# Side-chain substitutions in a minibinder against nicotinic acid mononucleotide adenyltransferase

The target is a protein from FCB group bacteria annotated as nicotinic acid mononucleotide adenyltransferase, possibly one domain of it. The site is a broad surface of strands and loops, with aromatic, aliphatic and charged side chains.

Target sequence: MSKILLLYLLLFFFSCSSKNHEITYHDNGKIKYDVIYKDNKLDGIAMTYDDTGTLINKSNYFNNQLHGEWIDYYPSGNIQHVINYSFNLKNGEEIWYYESGNIKSKIVYKSDKILIDMIRWNDNGEIISD

The binder has 78 residues and presents two helices joined by a loop.

Starting sequence: MSEEEKKEKKEKKKKRLKEEAEEIVEDMEDLAEQFARIKPSPDSSPAEEIIEQAHFNHFKKELTDWFGYLIRVLKKLK

Backbone model:
Amino acid sequence: MSKILLLYLLLFFFSCSSKNHEITYHDNGKIKYDVIYKDNKLDGIAMTYDDTGTLINKSNYFNNQLHGEWIDYYPSGNIQHVINYSFNLKNGEEIWYYESGNIKSKIVYKSDKILIDMIRWNDNGEIISD
Amino acid sequence: MSEEEKKEKKEKKKKRLKEEAEEIVEDMEDLAEQFARIKPSPDSSPAEEIIEQAHFNHFKKELTDWFGYLIRVLKKLK
């Protein structure tokens, strides 16, 4: 095997081990998924869009594990739901919002265990949980 | 506290628990509607399959957690 061919094979294998930024599209040409992965695993930011071009979700991964924020959006673009993860475990605040931007509910987790139980509000800011 | 004040406090607590259960059901409906916005392709690429599976796994976990929240509230109404 020539040294030049071996060098190309080595460069190919090292390139295949790097992170990939992949963008996929709906049939209408609008972005569907915008993801970062490495070795067929989610590793970085992942974005999901509907077929009108509106952001549905932004999530953070490390080696296919949720790590960082998981954010769901209303069709308006306002934040609907935020979950904090550490290596697939809920760790920190989980907050739902009304479309107004007012807090709807909050739970605090420590490694998937409830640290502070759910508090719920109506859209007028009044607590409706005990 | 008078007996009437105790009864009124008890009825207010029950009303708040019923309202909380109704809001949890609405949140579960919103979760399902949000998940329905994701449109998997029958011919998904390897990258699309990974993110689509991640969304499905997350939806299943969230729905399970929300059932747990609802069950806890309903038990308090008992």
């Amino acid at each position: 095997m020539s040294k030049i061919l071996l060098l190309y094979l080595l460069l190919f294998f090292f390139s295949c081990s790097s992170k990939n930024h992949e963008i996929t599209y709906h049939d209408n040409g609008k972005i569907k998924y915008d993801v970062i992965y490495k070795d067929n695993k989610l590793d970085g930011i992942a974005m999901t869009y509907d077929d009108t071009g509106t952001l549905i979700n932004k999530s953070n991964y490390f080696n296919n594990q949720l790590h960082g924020e998981w954010i769901d959006y209303y069709p308006s673009g306002n934040i609907q739901h935020v979950i904090n993860y550490s290596f697939n475990l809920k760790n920190g605040e989980e907050i739902w919002y009304y479309e107004s931007g007012n807090i709807k509910s909050k739970i605090v987790y420590k490694s998937d265990k409830i640290l502070i139980d759910m508090i719920r509000w109506n859209d007028n800011g009044e607590i409706i949980s005990d | 506290m008078s007996e009437e004040e105790k009864k009124e406090k008890k009825e207010k607590k029950k009303k708040r628990l019923k309202e909380e259960a109704e809001e949890i059901v609405e949140d579960m409906e919103d979760l399902a509607e949000q998940f329905a916005r994701i449109k998997p392709s029958p011919d998904s690429s390897p990258a699309e399959e990974i993110i689509e599976q991640a969304h499905f796994n997350h939806f299943k976990k969230e729905l399970t957690d929300w059932f747990g929240y609802l069950i806890r509230v309903l038990k308090k109404l008992k």

All structures and outcomes here come from computation, and none from experiment. Each variant is made from the working design, the best so far, and substitutions always refer to the binder.

## K13R + E62R

Binder Lys13 grazes target Asp130, while binder Glu62 pairs with target Lys90 but lies near target Glu94. With arginine at both positions, which binds more strongly, variant or starting design?

The variant is predicted to be stronger and becomes the working design. Arg13 forms a salt bridge with target Asp130, and Arg62 bridges to target Asp72 while resting on target His81 and Trp96. Better charge matching probably helps, though neither substitution is tested alone.

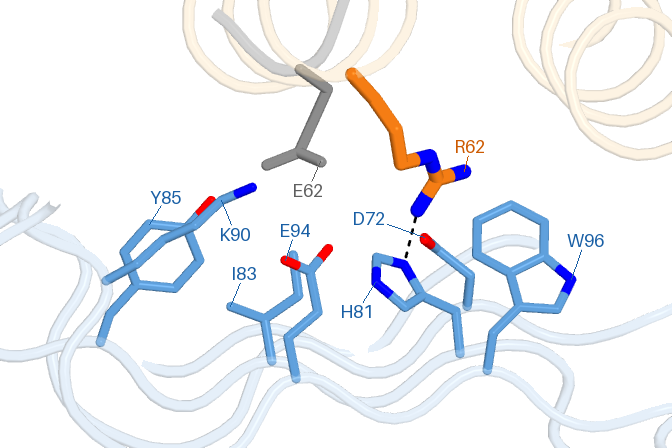
E62R near target Asp72, His81 and Trp96, with the old side chain gray, the new one orange and target residues blue. Dashes in these pictures mark polar contacts in a single prediction; the text counts only contacts that most of the models share.

## Y69E + K76E

In helix 2, Tyr69 touches target Ile107, Asp117 and Met118, and Lys76 pairs with target Asp130. Do two glutamates make the association less stable?

Yes, modelled stability falls. Neither holds a steady contact, and binder Arg13 loses its salt bridge. Negative charge near target Asp130 is a plausible cause.

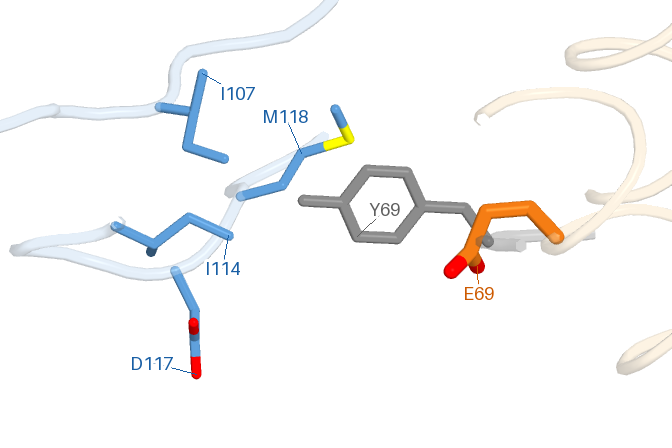
Y69E beside target Ile107, Asp117 and Met118.

## R16L + E20A + S41L + A54L

Binder Arg16 contacts target Ile128 and Asp130, and binder Glu20 lies against target Arg120, Ile128 and Ser129. The binder's Ser41 skims target Lys32, and its Ala54 sits on target Trp70. Is this set deleterious?

Yes, severely so in the prediction. Leu16 keeps target Ile128 but has no salt bridge, and the other new side chains make only glancing contact. Lost helix 1 contacts and extra bulk at position 54 may both contribute.

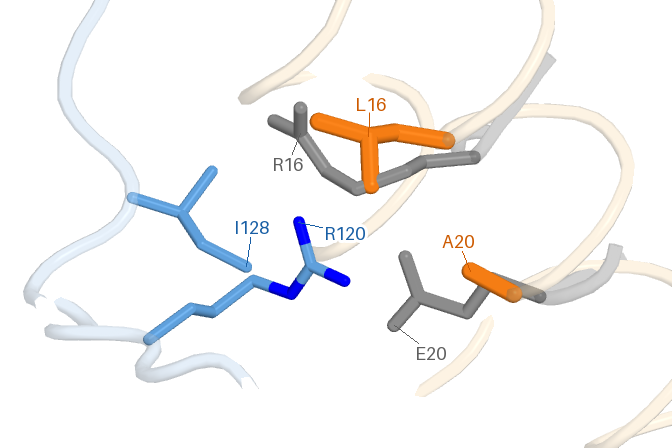
E20A and R16L near target Arg120 and Ile128, with the old binder overlaid on the new pose.

## E19V + Y69L

Binder Glu19 hydrogen-bonds to target Asn122, and binder Tyr69 to target Asp117. Would aliphatic replacements be worth keeping?

No, predicted binding declines. Neither keeps a steady contact, which suggests that polar bonds are given up with no packing in return.

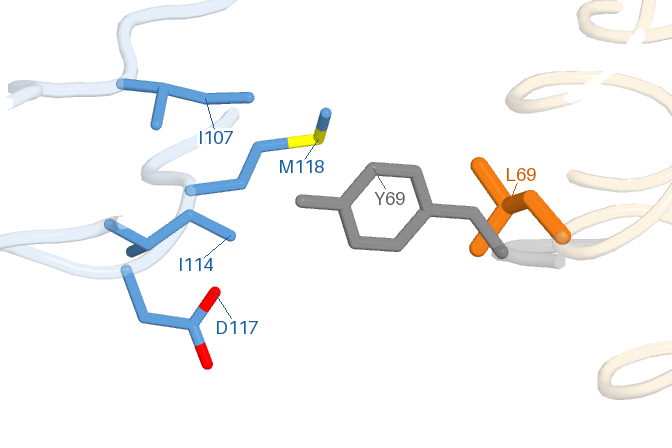
Y69L beside target Ile107, Asp117 and Met118.

## R16M + I51L + E52D + D65Y

Binder Arg16 pairs with target Asp130. In helix 2, Ile51 and Glu52 both meet target Tyr33, and Asp65 brushes target Tyr109. What does replacing all four do to affinity?

It lowers the computed affinity. Leu51 adds target Tyr61, Asp52 pairs with target Lys32, and Tyr65 reaches target Ile107 and Met118. However, both helix 1 salt bridges to target Asp130 disappear, which may outweigh those gains.

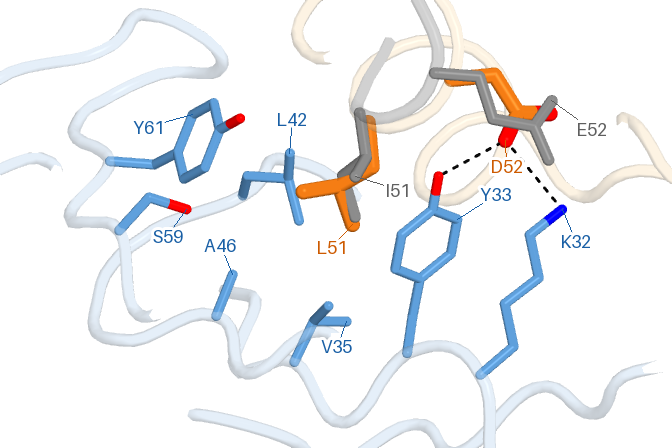
I51L and E52D among target Lys32, Tyr33, Leu42 and Tyr61.

## D27Y + E52D

Binder Asp27 bridges target Lys104 and Arg120, and binder Glu52 hydrogen-bonds to target Tyr33. How does this variant rank against the working design?

The working design is expected to bind more strongly. Asp52 keeps target Tyr33 and adds target Lys32, but Tyr27 finds no steady partner. Removing an acid from between two basic residues is the likely cost.

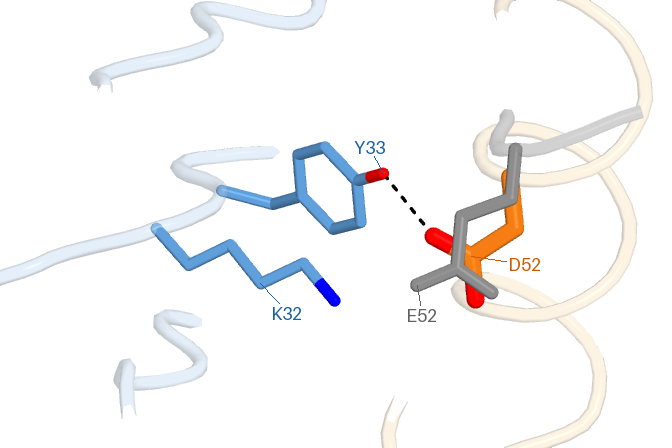
E52D beside target Lys32 and Tyr33.

## I24W + A54M

Binder Ile24 rests on target Arg120, and binder Ala54 on target Trp70. Does enlarging both destabilize the association?

Yes, predicted stability drops sharply. Trp24 meets target Met118 and Met54 meets target Tyr61 and Asn64, while binder positions 16, 17 and 19 lose contacts. The bulk may keep the helices from seating together.

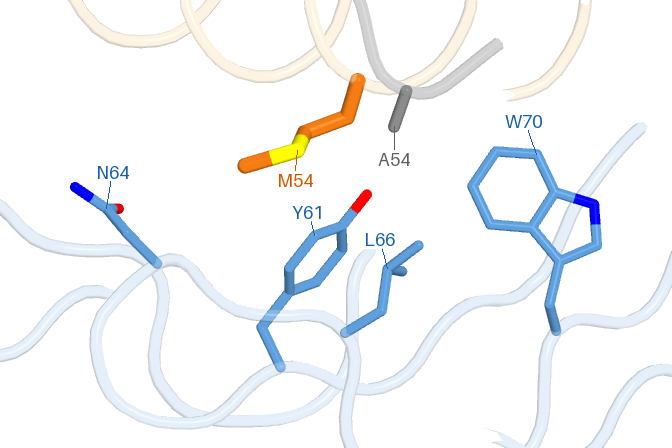
A54M among target Tyr61, Asn64, Leu66 and Trp70.

## E23Q + I51L

Binder Glu23 touches target Tyr98 and Ile128, and binder Ile51 nestles against target Tyr33, Val35 and Leu42. Are these substitutions deleterious?

No, they are computed to be neutral, and the working design stays. Gln23 adds hydrogen bonds to target Arg120 and the target Trp121 backbone, while Leu51 meets target Tyr33, Ala46 and Tyr61. The extra contacts bring no evident benefit.

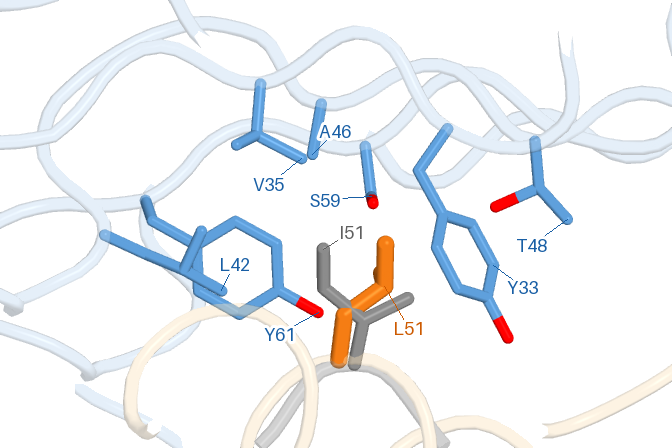
I51L among target Tyr33, Val35, Leu42, Ala46 and Tyr61.

## E19L + S45W

Binder Glu19 contacts target Asn122 and Ile128, and Ser45 in the binder's loop just reaches target Glu22. Would two hydrophobic replacements be worth adopting?

No, modelled binding declines steeply. Trp45 lies on target Thr24, but Leu19 has no steady partner, and its neighbors let go of target Ile128. A loosened helix 1 may be responsible.

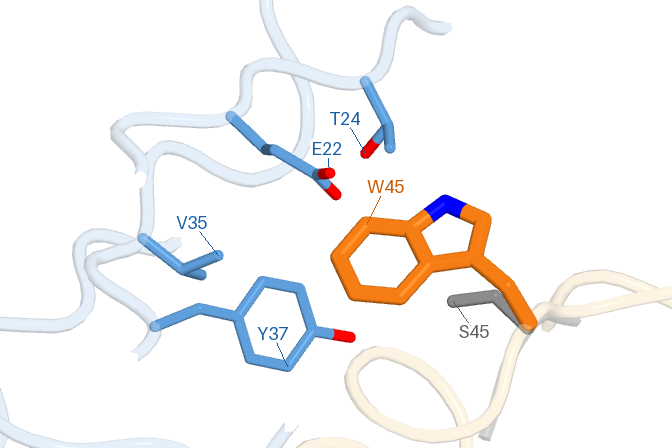
S45W near target Glu22, Thr24, Val35 and Tyr37.

## H55Y + K76V

Binder His55 sits against target Thr48, Asn57 and Trp70, and binder Lys76 pairs with target Asp130. What happens to affinity when both change?

Predicted affinity falls a long way. Tyr55 keeps the same partners and adds a hydrogen bond to target Asn57, whereas Val76 loses contact. The missing salt bridge is a likely cause, although the larger ring could also matter.

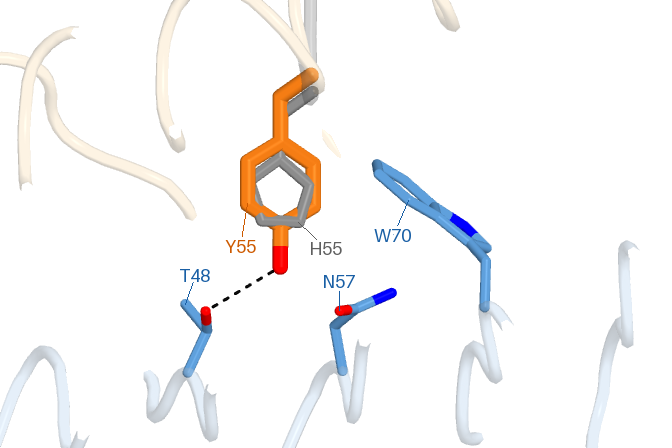
H55Y against target Thr48, Asn57 and Trp70.

## E23Q + I51V

Binder Glu23 hydrogen-bonds to target Tyr98, and binder Ile51 covers target Tyr33, Val35 and Leu42. Which binds more strongly, this variant or the working design?

Neither, as they are predicted to be equivalent, so nothing is carried forward. Gln23 again adds hydrogen bonds, while the shorter Val51 keeps only target Tyr33. Both positions may be tolerant, or the effects may cancel.

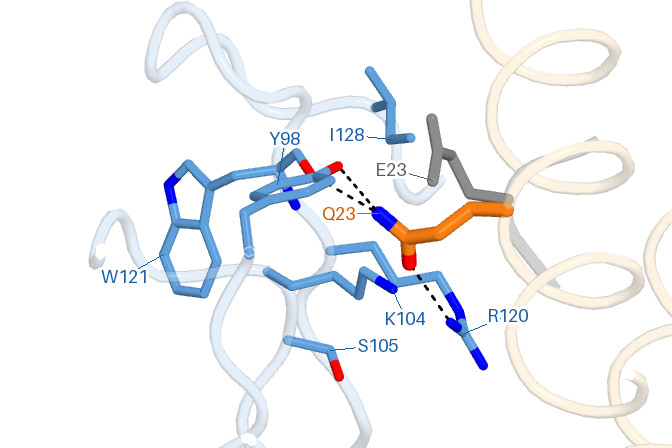
E23Q among target Tyr98, Lys104, Arg120, Trp121 and Ile128.

## E20S + R37H

Binder Glu20 lies along target Arg120, Ile128 and Ser129. Binder Arg37 pairs with target Asp50 and leans on target Ile56 and Pro75. Do shorter side chains make the association less stable?

No, computed stability is about the same, and the working design stays. Ser20 hydrogen-bonds to the backbone of target Ile128, while His37 loses contact. Gains elsewhere, including a bridge from binder Glu52 to target Lys32, may compensate.

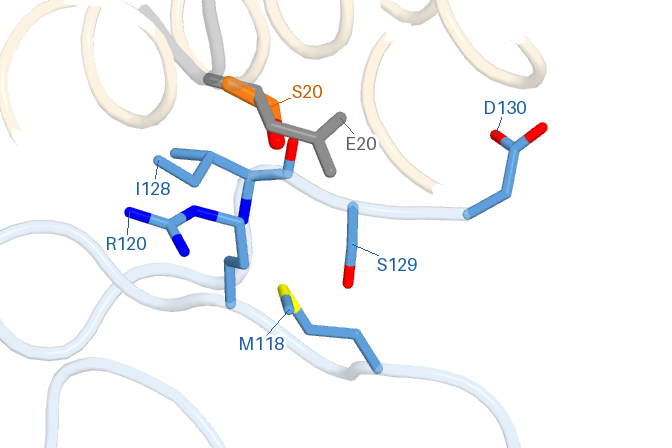
E20S near target Arg120, Ile128 and Ser129.

## R13E + D27N + R37A + E48V

In helix 1, Arg13 pairs with target Asp130, Asp27 with target Lys104 and Arg120, and Arg37 with target Asp50. Binder Glu48 hydrogen-bonds to target Thr24. Is changing these charges deleterious?

Yes, the predicted loss is large. All those bonds vanish and the binder shifts, though Val48 still touches target Tyr33. Together, the charge pairs probably help position the helices.

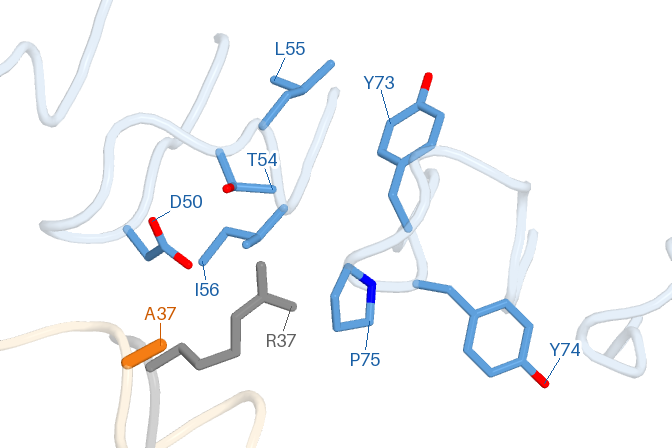
R37A near target Asp50, Ile56 and Pro75.

## H58Q + W66L

In helix 2, His58 contacts target Trp70, Asp72 and Ile83, while Trp66 only grazes target Met118 and Arg120. Would this pair be worth keeping?

Yes, predicted binding improves, and this becomes the working design. Gln58 stays on target Trp70 and hydrogen-bonds to target Tyr85, while Leu66 remains peripheral. A flexible amide may fit better, or shedding a little-used ring may help.

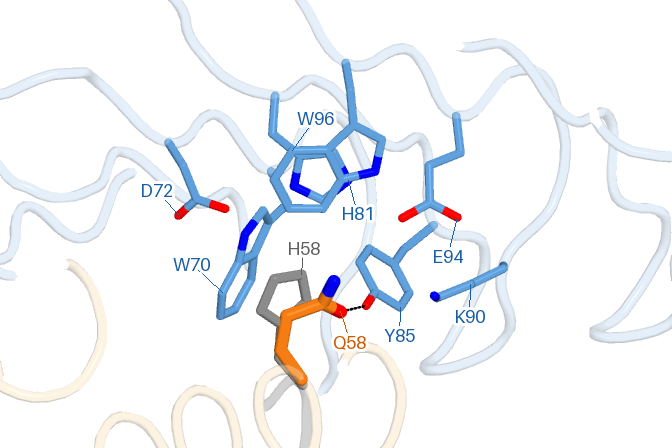
H58Q among target Trp70, Asp72 and Tyr85.

## R13N + E20F + I50V + Y69E

In helix 1, Arg13 pairs with target Asp130 and Glu20 touches target Ile128 and Ser129. In helix 2, Ile50 meets target Leu42 and Asn64, and Tyr69 meets target Met118. What does this set do to affinity?

It raises the predicted affinity, and all four are carried forward. Phe20 spans target Arg120, Ile128 and Ser129, Val50 keeps target Leu42, Glu69 keeps target Met118, and Asn13 loses contact. Binder Arg16 also gains a bond to the backbone of target Ile128. The ring's broad packing may drive the gain, but no variant isolates it.

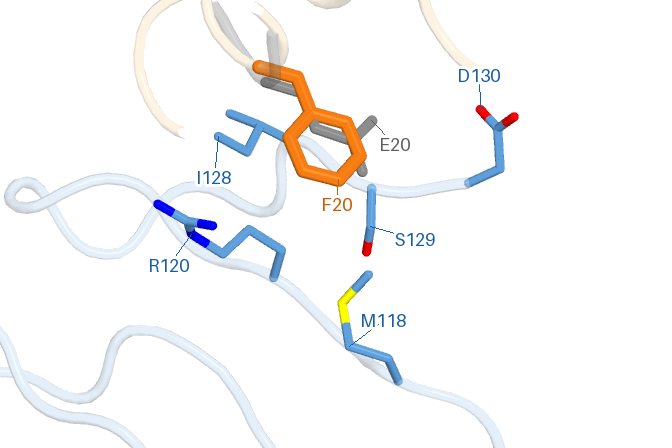
E20F against target Arg120, Ile128 and Ser129.

## D30E + A47Q

Binder Asp30 scarcely reaches target Gln80 and Lys104, and binder Ala47 rests on target Tyr37 and Leu42. How do longer side chains rank against the working design?

Their modelled binding is equivalent, so they are not adopted. Glu30 bonds to target Gln80 and Lys104, and Gln47 to the backbone of target Asn40. The cost of ordering and desolvating flexible polar groups may offset these bonds.

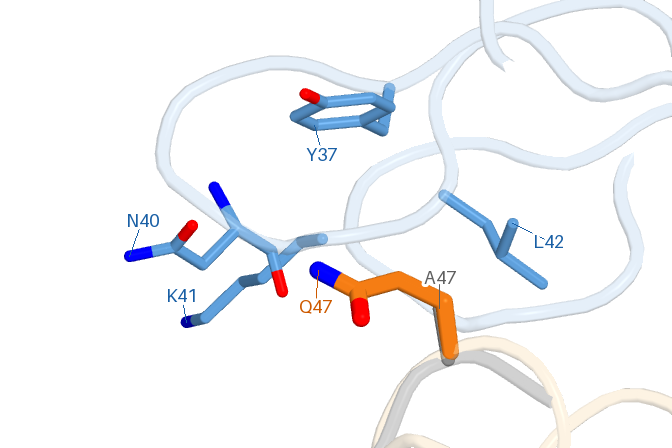
A47Q near target Tyr37, Asn40 and Leu42.

## Q34N + P40V

Binder Gln34 hydrogen-bonds to target Gln80 and the backbone of target Tyr73, while Pro40 in the binder's loop brushes target Lys32. Does replacing them destabilize the association?

Yes, it is predicted to be less stable. Asn34 keeps only target Gln80, Val40 has no steady contact, and binder Arg16 disengages. Shorter reach or a looser loop could explain this.

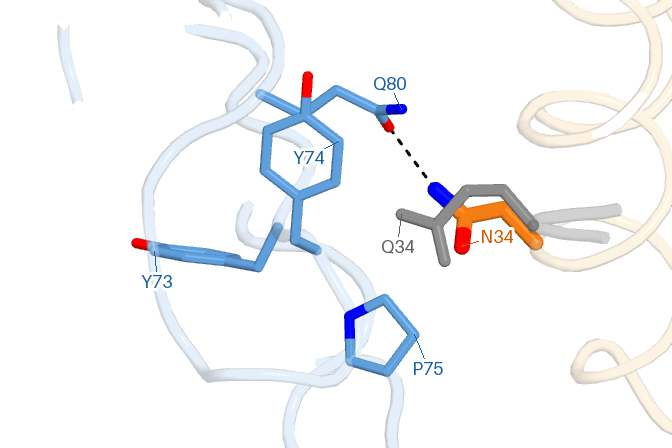
Q34N beside target Tyr73, Tyr74, Pro75 and Gln80.

## The resulting design and what the target wants

The best design combines K13N + E20F + I50V + H58Q + E62R + W66L + Y69E and is predicted to bind far better than the start.

Final sequence: MSEEEKKEKKEKNKKRLKEFAEEIVEDMEDLAEQFARIKPSPDSSPAEEVIEQAHFNQFKKRLTDLFGELIRVLKKLK

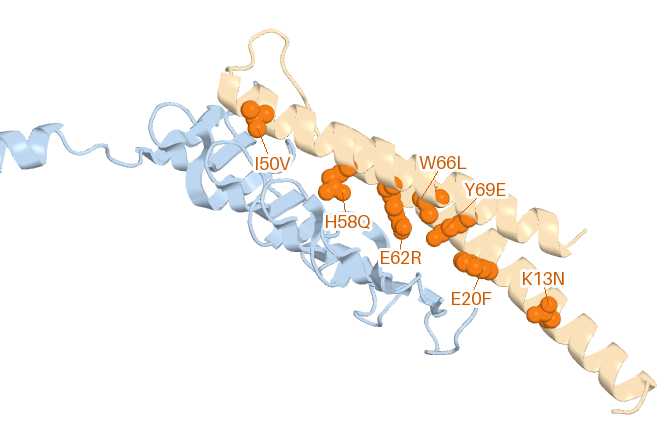
The final complex, with the target pale blue, the binder pale orange and side chains that differ from the start as orange spheres.

Because substitutions come in groups, preferences at single positions are inferences. On helix 1, the predictions favor Arg16, Glu19 and an aromatic Phe20 along the target's Asn122 to Asp130 stretch. They also favor an acid at 27 between target Lys104 and Arg120, and glutamine's reach at 34.

On helix 2, they favor aliphatic residues at 50 and 51 near target Leu42, and a small Ala54 with polar His55 and Gln58 over target Trp70. Arginine at 62 suits target Trp96, and lysine at 76 complements target Asp130. Binder positions 13 and 69 appear more forgiving.

The predictions argue against bulk at 54, hydrophobic replacements at 16 or 19, and loss of charge at 27 or 76. New local contacts often fail to pay off when helix 1 loosens its hold on the target's C-terminal end.